Mutating a nanobody against a Rhodococcus DUF2505 protein

The target was a DUF2505 domain-containing protein from an unclassified Rhodococcus, possibly just one domain of it. The site spanned helices and neighbouring strands, mixing hydrophobic and charged side chains. All structures and outcomes here were computed, not measured.

Target sequence: MPKSFATTIELEHDLEAVHAALTDEAYWQFRLRESASAEVTIESPGPGALSVKVVETTDPEKFPAVVRAVVRGPMKIERTDSWGPLVDSRAKGQFGGRSNAIPVTIKGTFVLRGTNSGCAIDVEGSVKVKIPLVGGQIESLAKQMVMQMIERDGGEIHDWLTR

Starting nanobody: EVQLQASGGGFVQPGGSLRLSCAASGYTLSDRYMGWFRQAPGKEREFVSAIYGVYSGYTYYADSVKGRFTISRDNSKNTVYLQMNSLRAEDTATYYCAPLRPLFFFFVVSDYNYWGQGTQVTVSS

Folding the sequences together gives this model.
Amino acid sequence: MPKSFATTIELEHDLEAVHAALTDEAYWQFRLRESASAEVTIESPGPGALSVKVVETTDPEKFPAVVRAVVRGPMKIERTDSWGPLVDSRAKGQFGGRSNAIPVTIKGTFVLRGTNSGCAIDVEGSVKVKIPLVGGQIESLAKQMVMQMIERDGGEIHDWLTR
Amino acid sequence: EVQLQASGGGFVQPGGSLRLSCAASGYTLSDRYMGWFRQAPGKEREFVSAIYGVYSGYTYYADSVKGRFTISRDNSKNTVYLQMNSLRAEDTATYYCAPLRPLFFFFVVSDYNYWGQGTQVTVSS
Repeated sequence: MPKSFATTIELEHDLEAVHAALTDEAYWQFRLRESASAEVTIESPGPGALSVKVVETTDPEKFPAVVRAVVRGPMKIERTDSWGPLVDSRAKGQFGGRSNAIPVTIKGTFVLRGTNSGCAIDVEGSVKVKIPLVGGQIESLAKQMVMQMIERDGGEIHDWLTR
Repeated sequence: EVQLQASGGGFVQPGGSLRLSCAASGYTLSDRYMGWFRQAPGKEREFVSAIYGVYSGYTYYADSVKGRFTISRDNSKNTVYLQMNSLRAEDTATYYCAPLRPLFFFFVVSDYNYWGQGTQVTVSS
């Protein structure tokens, strides 16, 4: 059974400013500056839209024991993010994640909307791991990591907009 | 050569407070992820808190310490701090600071082994 999650990122920045950052190649290059070993593809599928793909290679020693027990050699981790145009004071996005080392599928959606104090991003998604016996443990761990990553995403947007 | 030195540990009663410091040499903290980790005997080292941001200090906390611990940074002293309040027995551990490397999917994990000896925090009545 896939593990589902939902959360909301609250931001004290204007809706238009946050959307502009999310669809700006310069924001993504800044955010990924410490990932020099990563393969990054940034494309604009249309006006006010952006697609980002990041593939990083990492050492399984960076992960908890349950992951280390099932992974041999370097892990490649792929994340995709896409954001559509701002329409009727809302923008939609999607994200996905996978790895060559573990049969994990992470997918979800973003909705950017205005609030009284700025804007918010509603996040919904799921994690699925196809490993007998330990798949549920790895799914739970991956969900926790994705939730922390989403909190980090909020912080990265905030850092950029306070430049 | 990079050196990170954690200090400020000690003995404290439950409910007490301590402030840890992490001074760096050979490494500029202001534009990097920095984190605090802790390790109790017989357990794996675990993440406690991180700070990042070139223009602002965005912070992350493990669920077990949210609301009790505060990470901060003083760039003029090239030092990161961990203010620990409302300490509990389960916070007893050796605390380490380390540079972190962001992984796009996962919470920040250190790429380098700069753990040093750490600083001991003991919380007991």

Numbering is sequential along each chain. Mutations are always in the nanobody, and each design was built on and compared with the best so far, the incumbent.

The first design combined Y52V, Y55Q, F105E and Y112V. In CDR2, Y52 had contacted target R33 and E156, and Y55 target F30, D159 and R163. In CDR3, F105 had rested on target I77, E78, R79 and M149, while Y112 had no steady partner. Predicted binding was much lower, and no reliable pose emerged. A carboxylate beside isoleucine and methionine may have been costly, though no mutation was isolated.

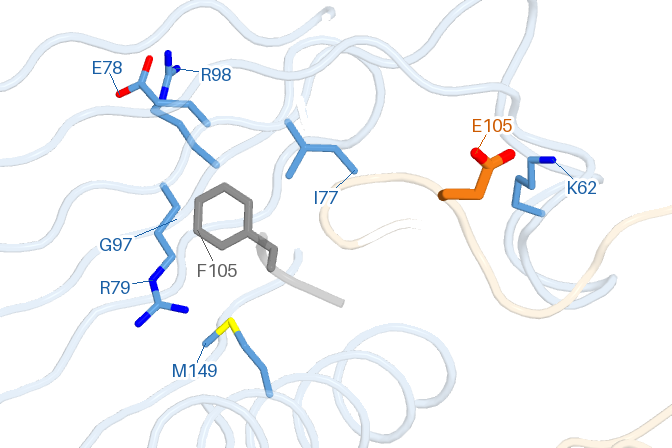
F105E laid onto the earlier pose near target I77, R79 and M149, with the old side chain gray, the new one orange and target residues blue. In every panel, a dashed line is a polar contact in that particular model; a bond that most other predictions lack is treated as absent in the text.

Next, F105L alone shrank the side chain on that same patch. The complex was predicted to form less readily. Leucine kept target I77 and R79 but lost E78 and M149, and the pose shifted, pulling CDR2 off target F30. The smaller side chain probably filled the patch less well in this setting.

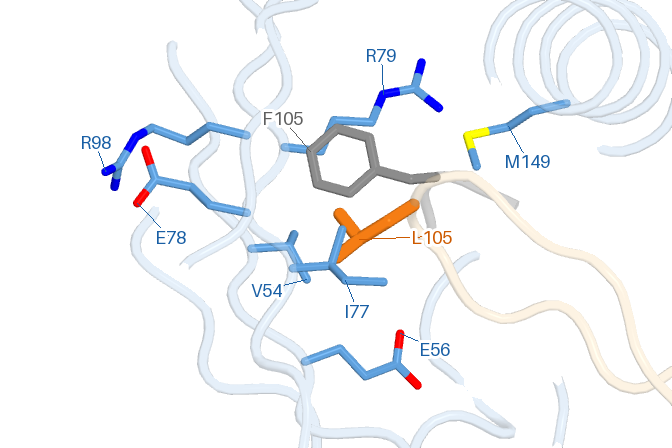
F105L with target I77, E78, R79 and M149.

F107S removed a CDR3 ring that had leaned on target Q148. Modelled engagement fell relative to the incumbent, with no dependable pose. Serine presumably could not replace the ring's broad packing surface.

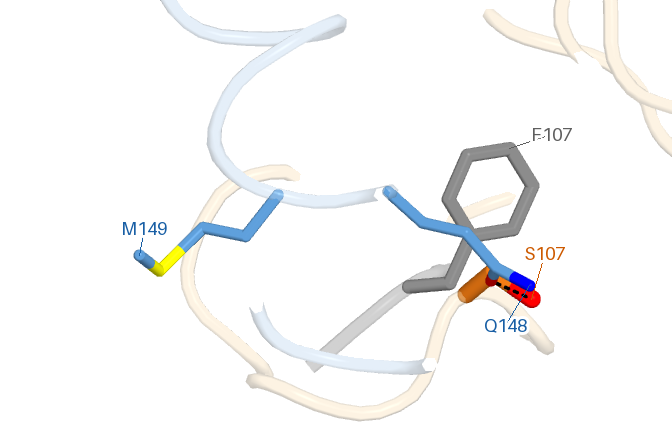
F107S with target Q148 and M149.

L103G, F104K, V109T and S110T came together in CDR3. L103 had touched target T58 and R152, F104 had sat among target W28, R31, L32, V54 and R79, and the other two had grazed target K62. Predicted binding was far lower, and the nanobody could not be placed confidently. Lysine in a partly greasy pocket lined with arginines was one plausible cause.

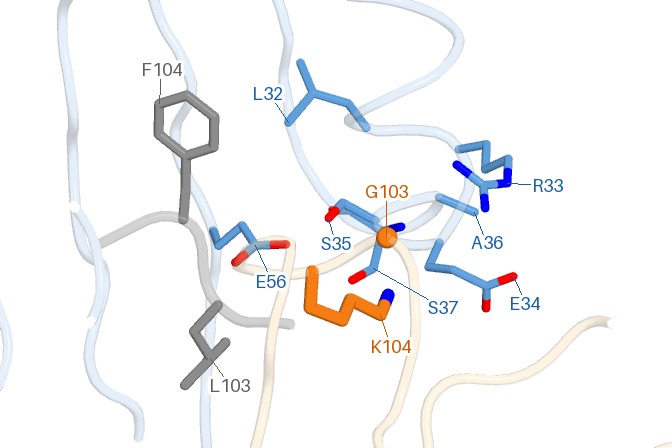
F104K and L103G laid onto the earlier pose near target L32, R33, E34 and E56.

Another design carried S56W, Y58E, L103H and F106M. S56 had hydrogen-bonded to target D159, Y58 had lain against target G155, L103 against target T58, and F106 against target F63, I77 and M145. The modelled complex formed much less readily, without a trustworthy pose. Both loops changed, so the cause stayed unclear.

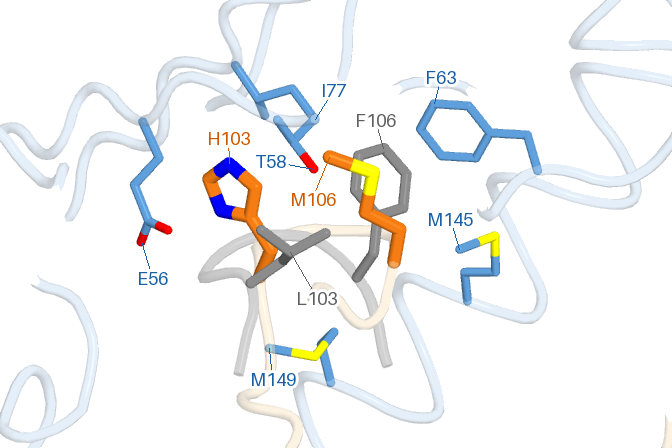
F106M and L103H with target T58, F63, I77 and M145.

G57D altered a CDR2 glycine that had no steady target contact. Predicted engagement improved, and this design became the incumbent. Aspartate made no steady contact either, so the contacts did not explain the gain.

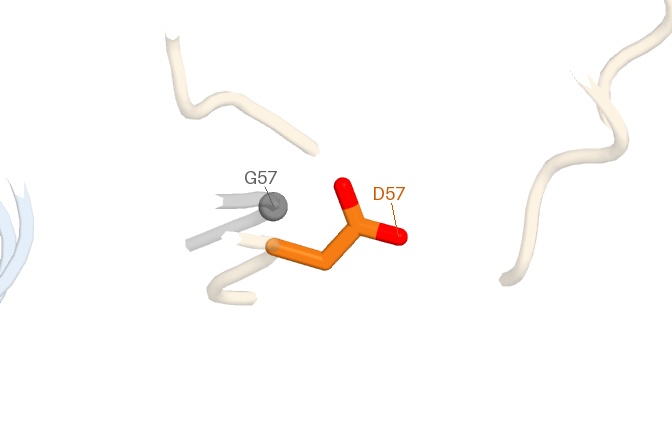
G57D, with no target residue close enough to draw.

R32Y replaced a CDR1 arginine that had formed a salt bridge with target E34 at the start but only brushed it in the incumbent. Predicted binding was lower. Tyrosine also just brushed E34, and losing a positive charge near that acid may have mattered in this pose.

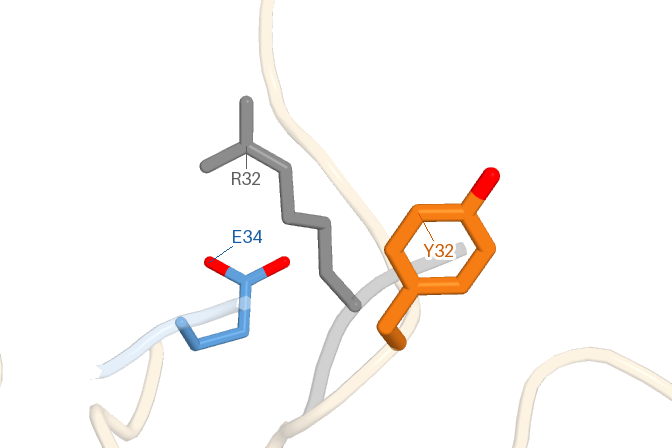
R32Y with target E34.

Y52S, D57G, L103S and F105L followed. Y52 had rested on target E156, D57 had no steady partner, L103 had covered target E56, T58 and F63, and F105 had met target I77, I106, M145, V146 and M149. The complex was predicted to form far less readily. S52 hydrogen-bonded to target D159, S103 to target E56, and L105 lay on target I77, R79 and M149, while CDR2 left target F30. The new polar bonds apparently did not repay the lost packing and the reversal of G57D.

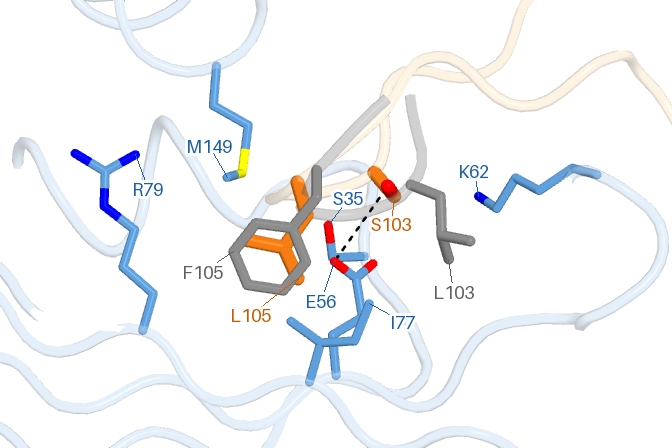
F105L and L103S near target E56, I77, R79 and M149, with the old binder laid onto the new pose.

Y33F, Y52H, P102A and F105W were then combined. Y33 and Y52 had contacted target E156, P102 target E34 and R152, and F105 the hydrophobic patch around target M149. Modelled engagement dropped sharply, leaving no credible pose. Tryptophan may have been too bulky, but any of these mutations could have contributed.

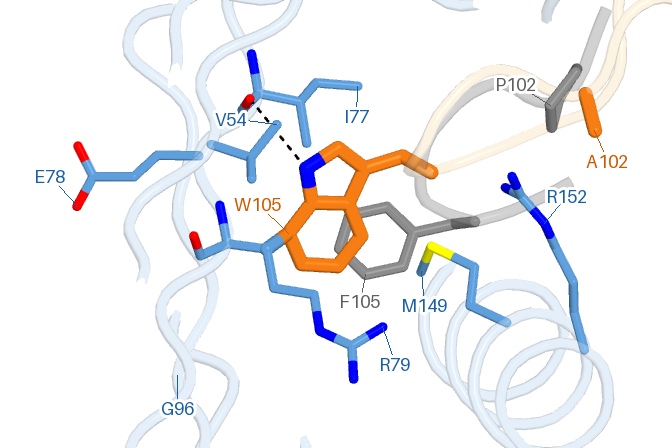
F105W and P102A with target I77, R79, M149 and R152.

L29I changed a CDR1 residue with no steady target contact. Predicted binding was lower. Isoleucine made none either, but L103 lost its backbone hydrogen bond to target R152, suggesting an indirect effect on loop shape.

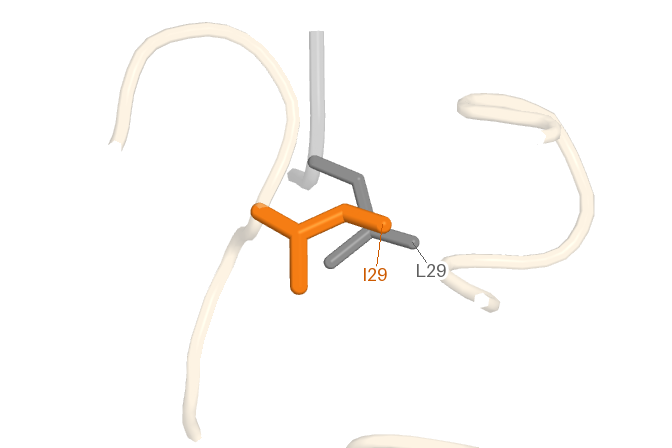
L29I, with no target residue close enough to draw.

F105R put a charge where the ring had met target I77, M145, V146 and M149. The modelled complex formed much less readily, and no pose was convincing. This single mutation suggested that the patch needed a nonpolar partner.

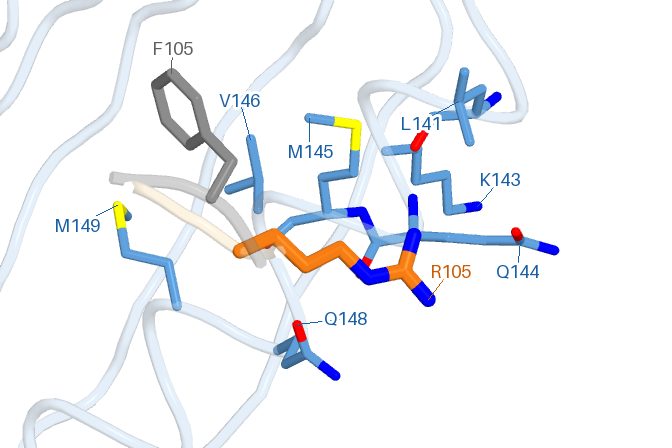
F105R laid onto the earlier pose near target M145, V146 and M149.

D31Y replaced a CDR1 aspartate that had only skimmed target E34. Predicted engagement was greatly reduced. Tyrosine merely skimmed target R33 and E34, which left so large a drop unexplained.

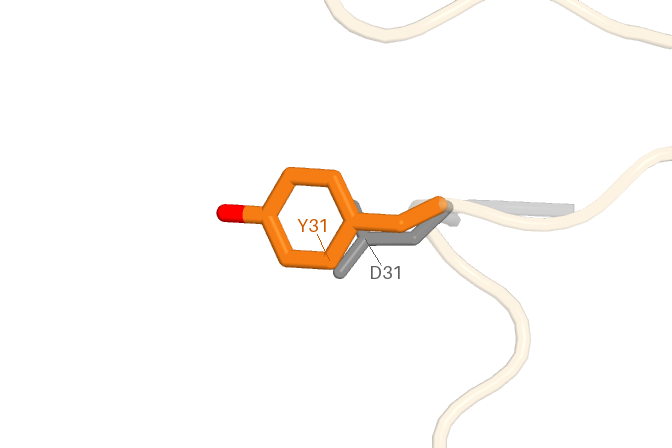
D31Y, with no target residue close enough to draw.

R32G, Y55G, P102W and F104Y made up the next design. R32 had grazed target E34, Y55 had lain on target F30, D159, T162 and R163, P102 on target E34 and R152, and F104 on target V54 and R79. Predicted binding was far lower, with no reliable pose. The larger CDR3 side chains may have crowded the site, though neither was tested alone.

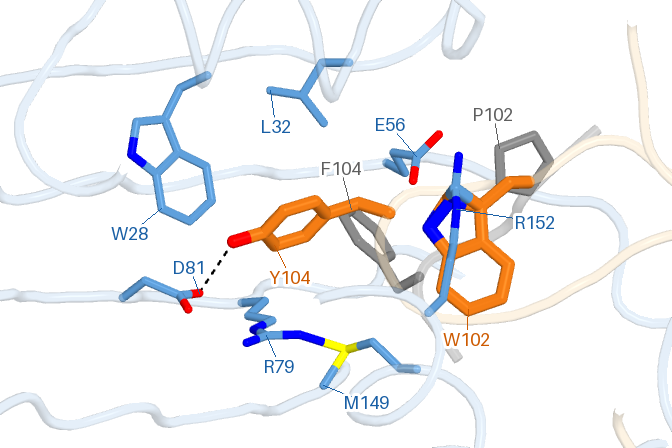
F104Y and P102W with target W28, L32, R79 and R152.

R32Y, Y52K, Y55G and F105L were tried together. R32 had been near target E34, Y52 on target E156, Y55 around target F30 and D159, and F105 on the I77 and M149 patch. The complex was predicted to form more readily, and all these mutations were carried forward. In a shifted pose, K52 formed salt bridges with target E156 and D159, despite the nearby positive charges of target R33 and R152. L105 packed against target E56, I77, R79 and M149 and made a backbone hydrogen bond to E56, while Y32 and G55 had no steady contact. R32Y and F105L had each lost alone, so their effects probably depended on context. Lysine's charge pairing was an attractive explanation, but it was never isolated.

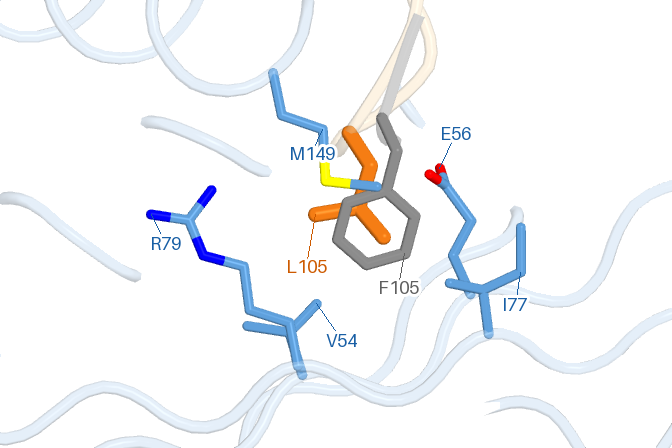
F105L near target E56, I77, R79 and M149, with the old binder laid onto the new pose.

Y33V removed a CDR1 tyrosine that now packed against and hydrogen-bonded to target E34. Modelled engagement improved, giving a new incumbent. Valine had no steady contact, but framework F47 gained packing on target Q148, and framework Y61 a backbone hydrogen bond to target E151. The smaller residue may have let the framework settle against that helix.

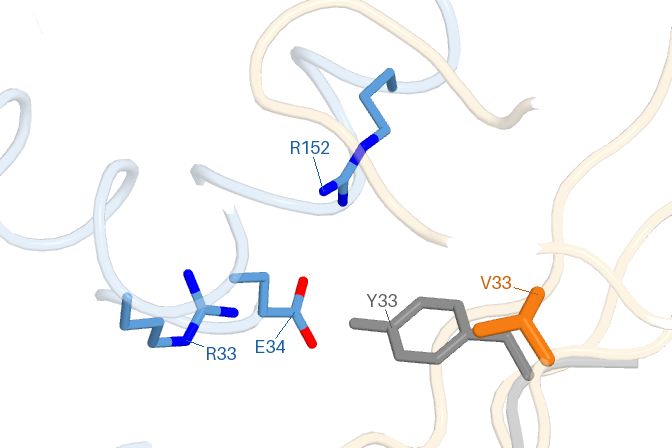
Y33V with target R33, E34 and R152.

F104V shrank a ring by now enclosed by target W28, R31, L32, A38, V40 and V54. Predicted binding was much lower. Valine kept the backbone hydrogen bonds to target R31 and E56 but no longer reached W28 or V40, and K52 lost a salt bridge to target E34. The pocket was probably left underfilled.

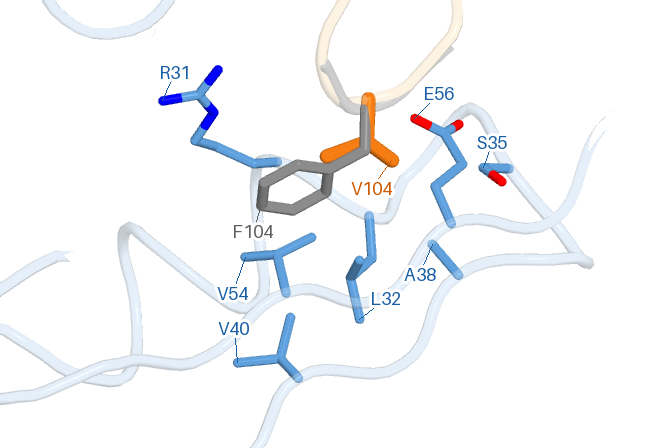
F104V with target R31, L32, A38, V40 and V54.

The best design overall carried R32Y, Y33V, Y52K, Y55G, G57D and F105L. Its predicted binding was far better than the starting nanobody's, with a confidently modelled interface.

Final sequence: EVQLQASGGGFVQPGGSLRLSCAASGYTLSDYVMGWFRQAPGKEREFVSAIKGVGSDYTYYADSVKGRFTISRDNSKNTVYLQMNSLRAEDTATYYCAPLRPLFLFFVVSDYNYWGQGTQVTVSS

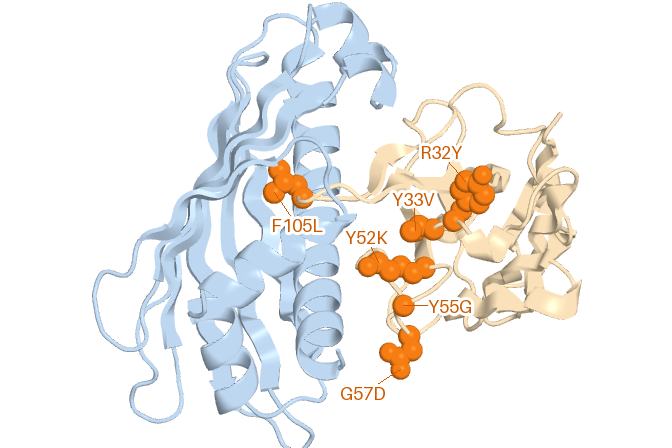
The whole final complex, with the target pale blue, the nanobody pale orange and side chains that differ from the start as orange spheres.

Overall, the predictions favored a hydrophobic CDR3 tip. That meant phenylalanine at 104 reaching target W28 and V40, leucine or phenylalanine at 105 against target I77 and M149 depending on the pose, and F107 by target Q148 and R152. L103 and F106 packed alongside, though neither was tested alone. In CDR2, the favored design set K52 among target E34, E156 and D159, with S56 bonding to target D159 and D57 eventually to target H158. Valine at 33 accompanied added framework contact around target Q148 and E151. The predictions went against a charge at 105, small side chains at 104 or 107, and L29I or D31Y, even though those CDR1 positions had little or no target contact.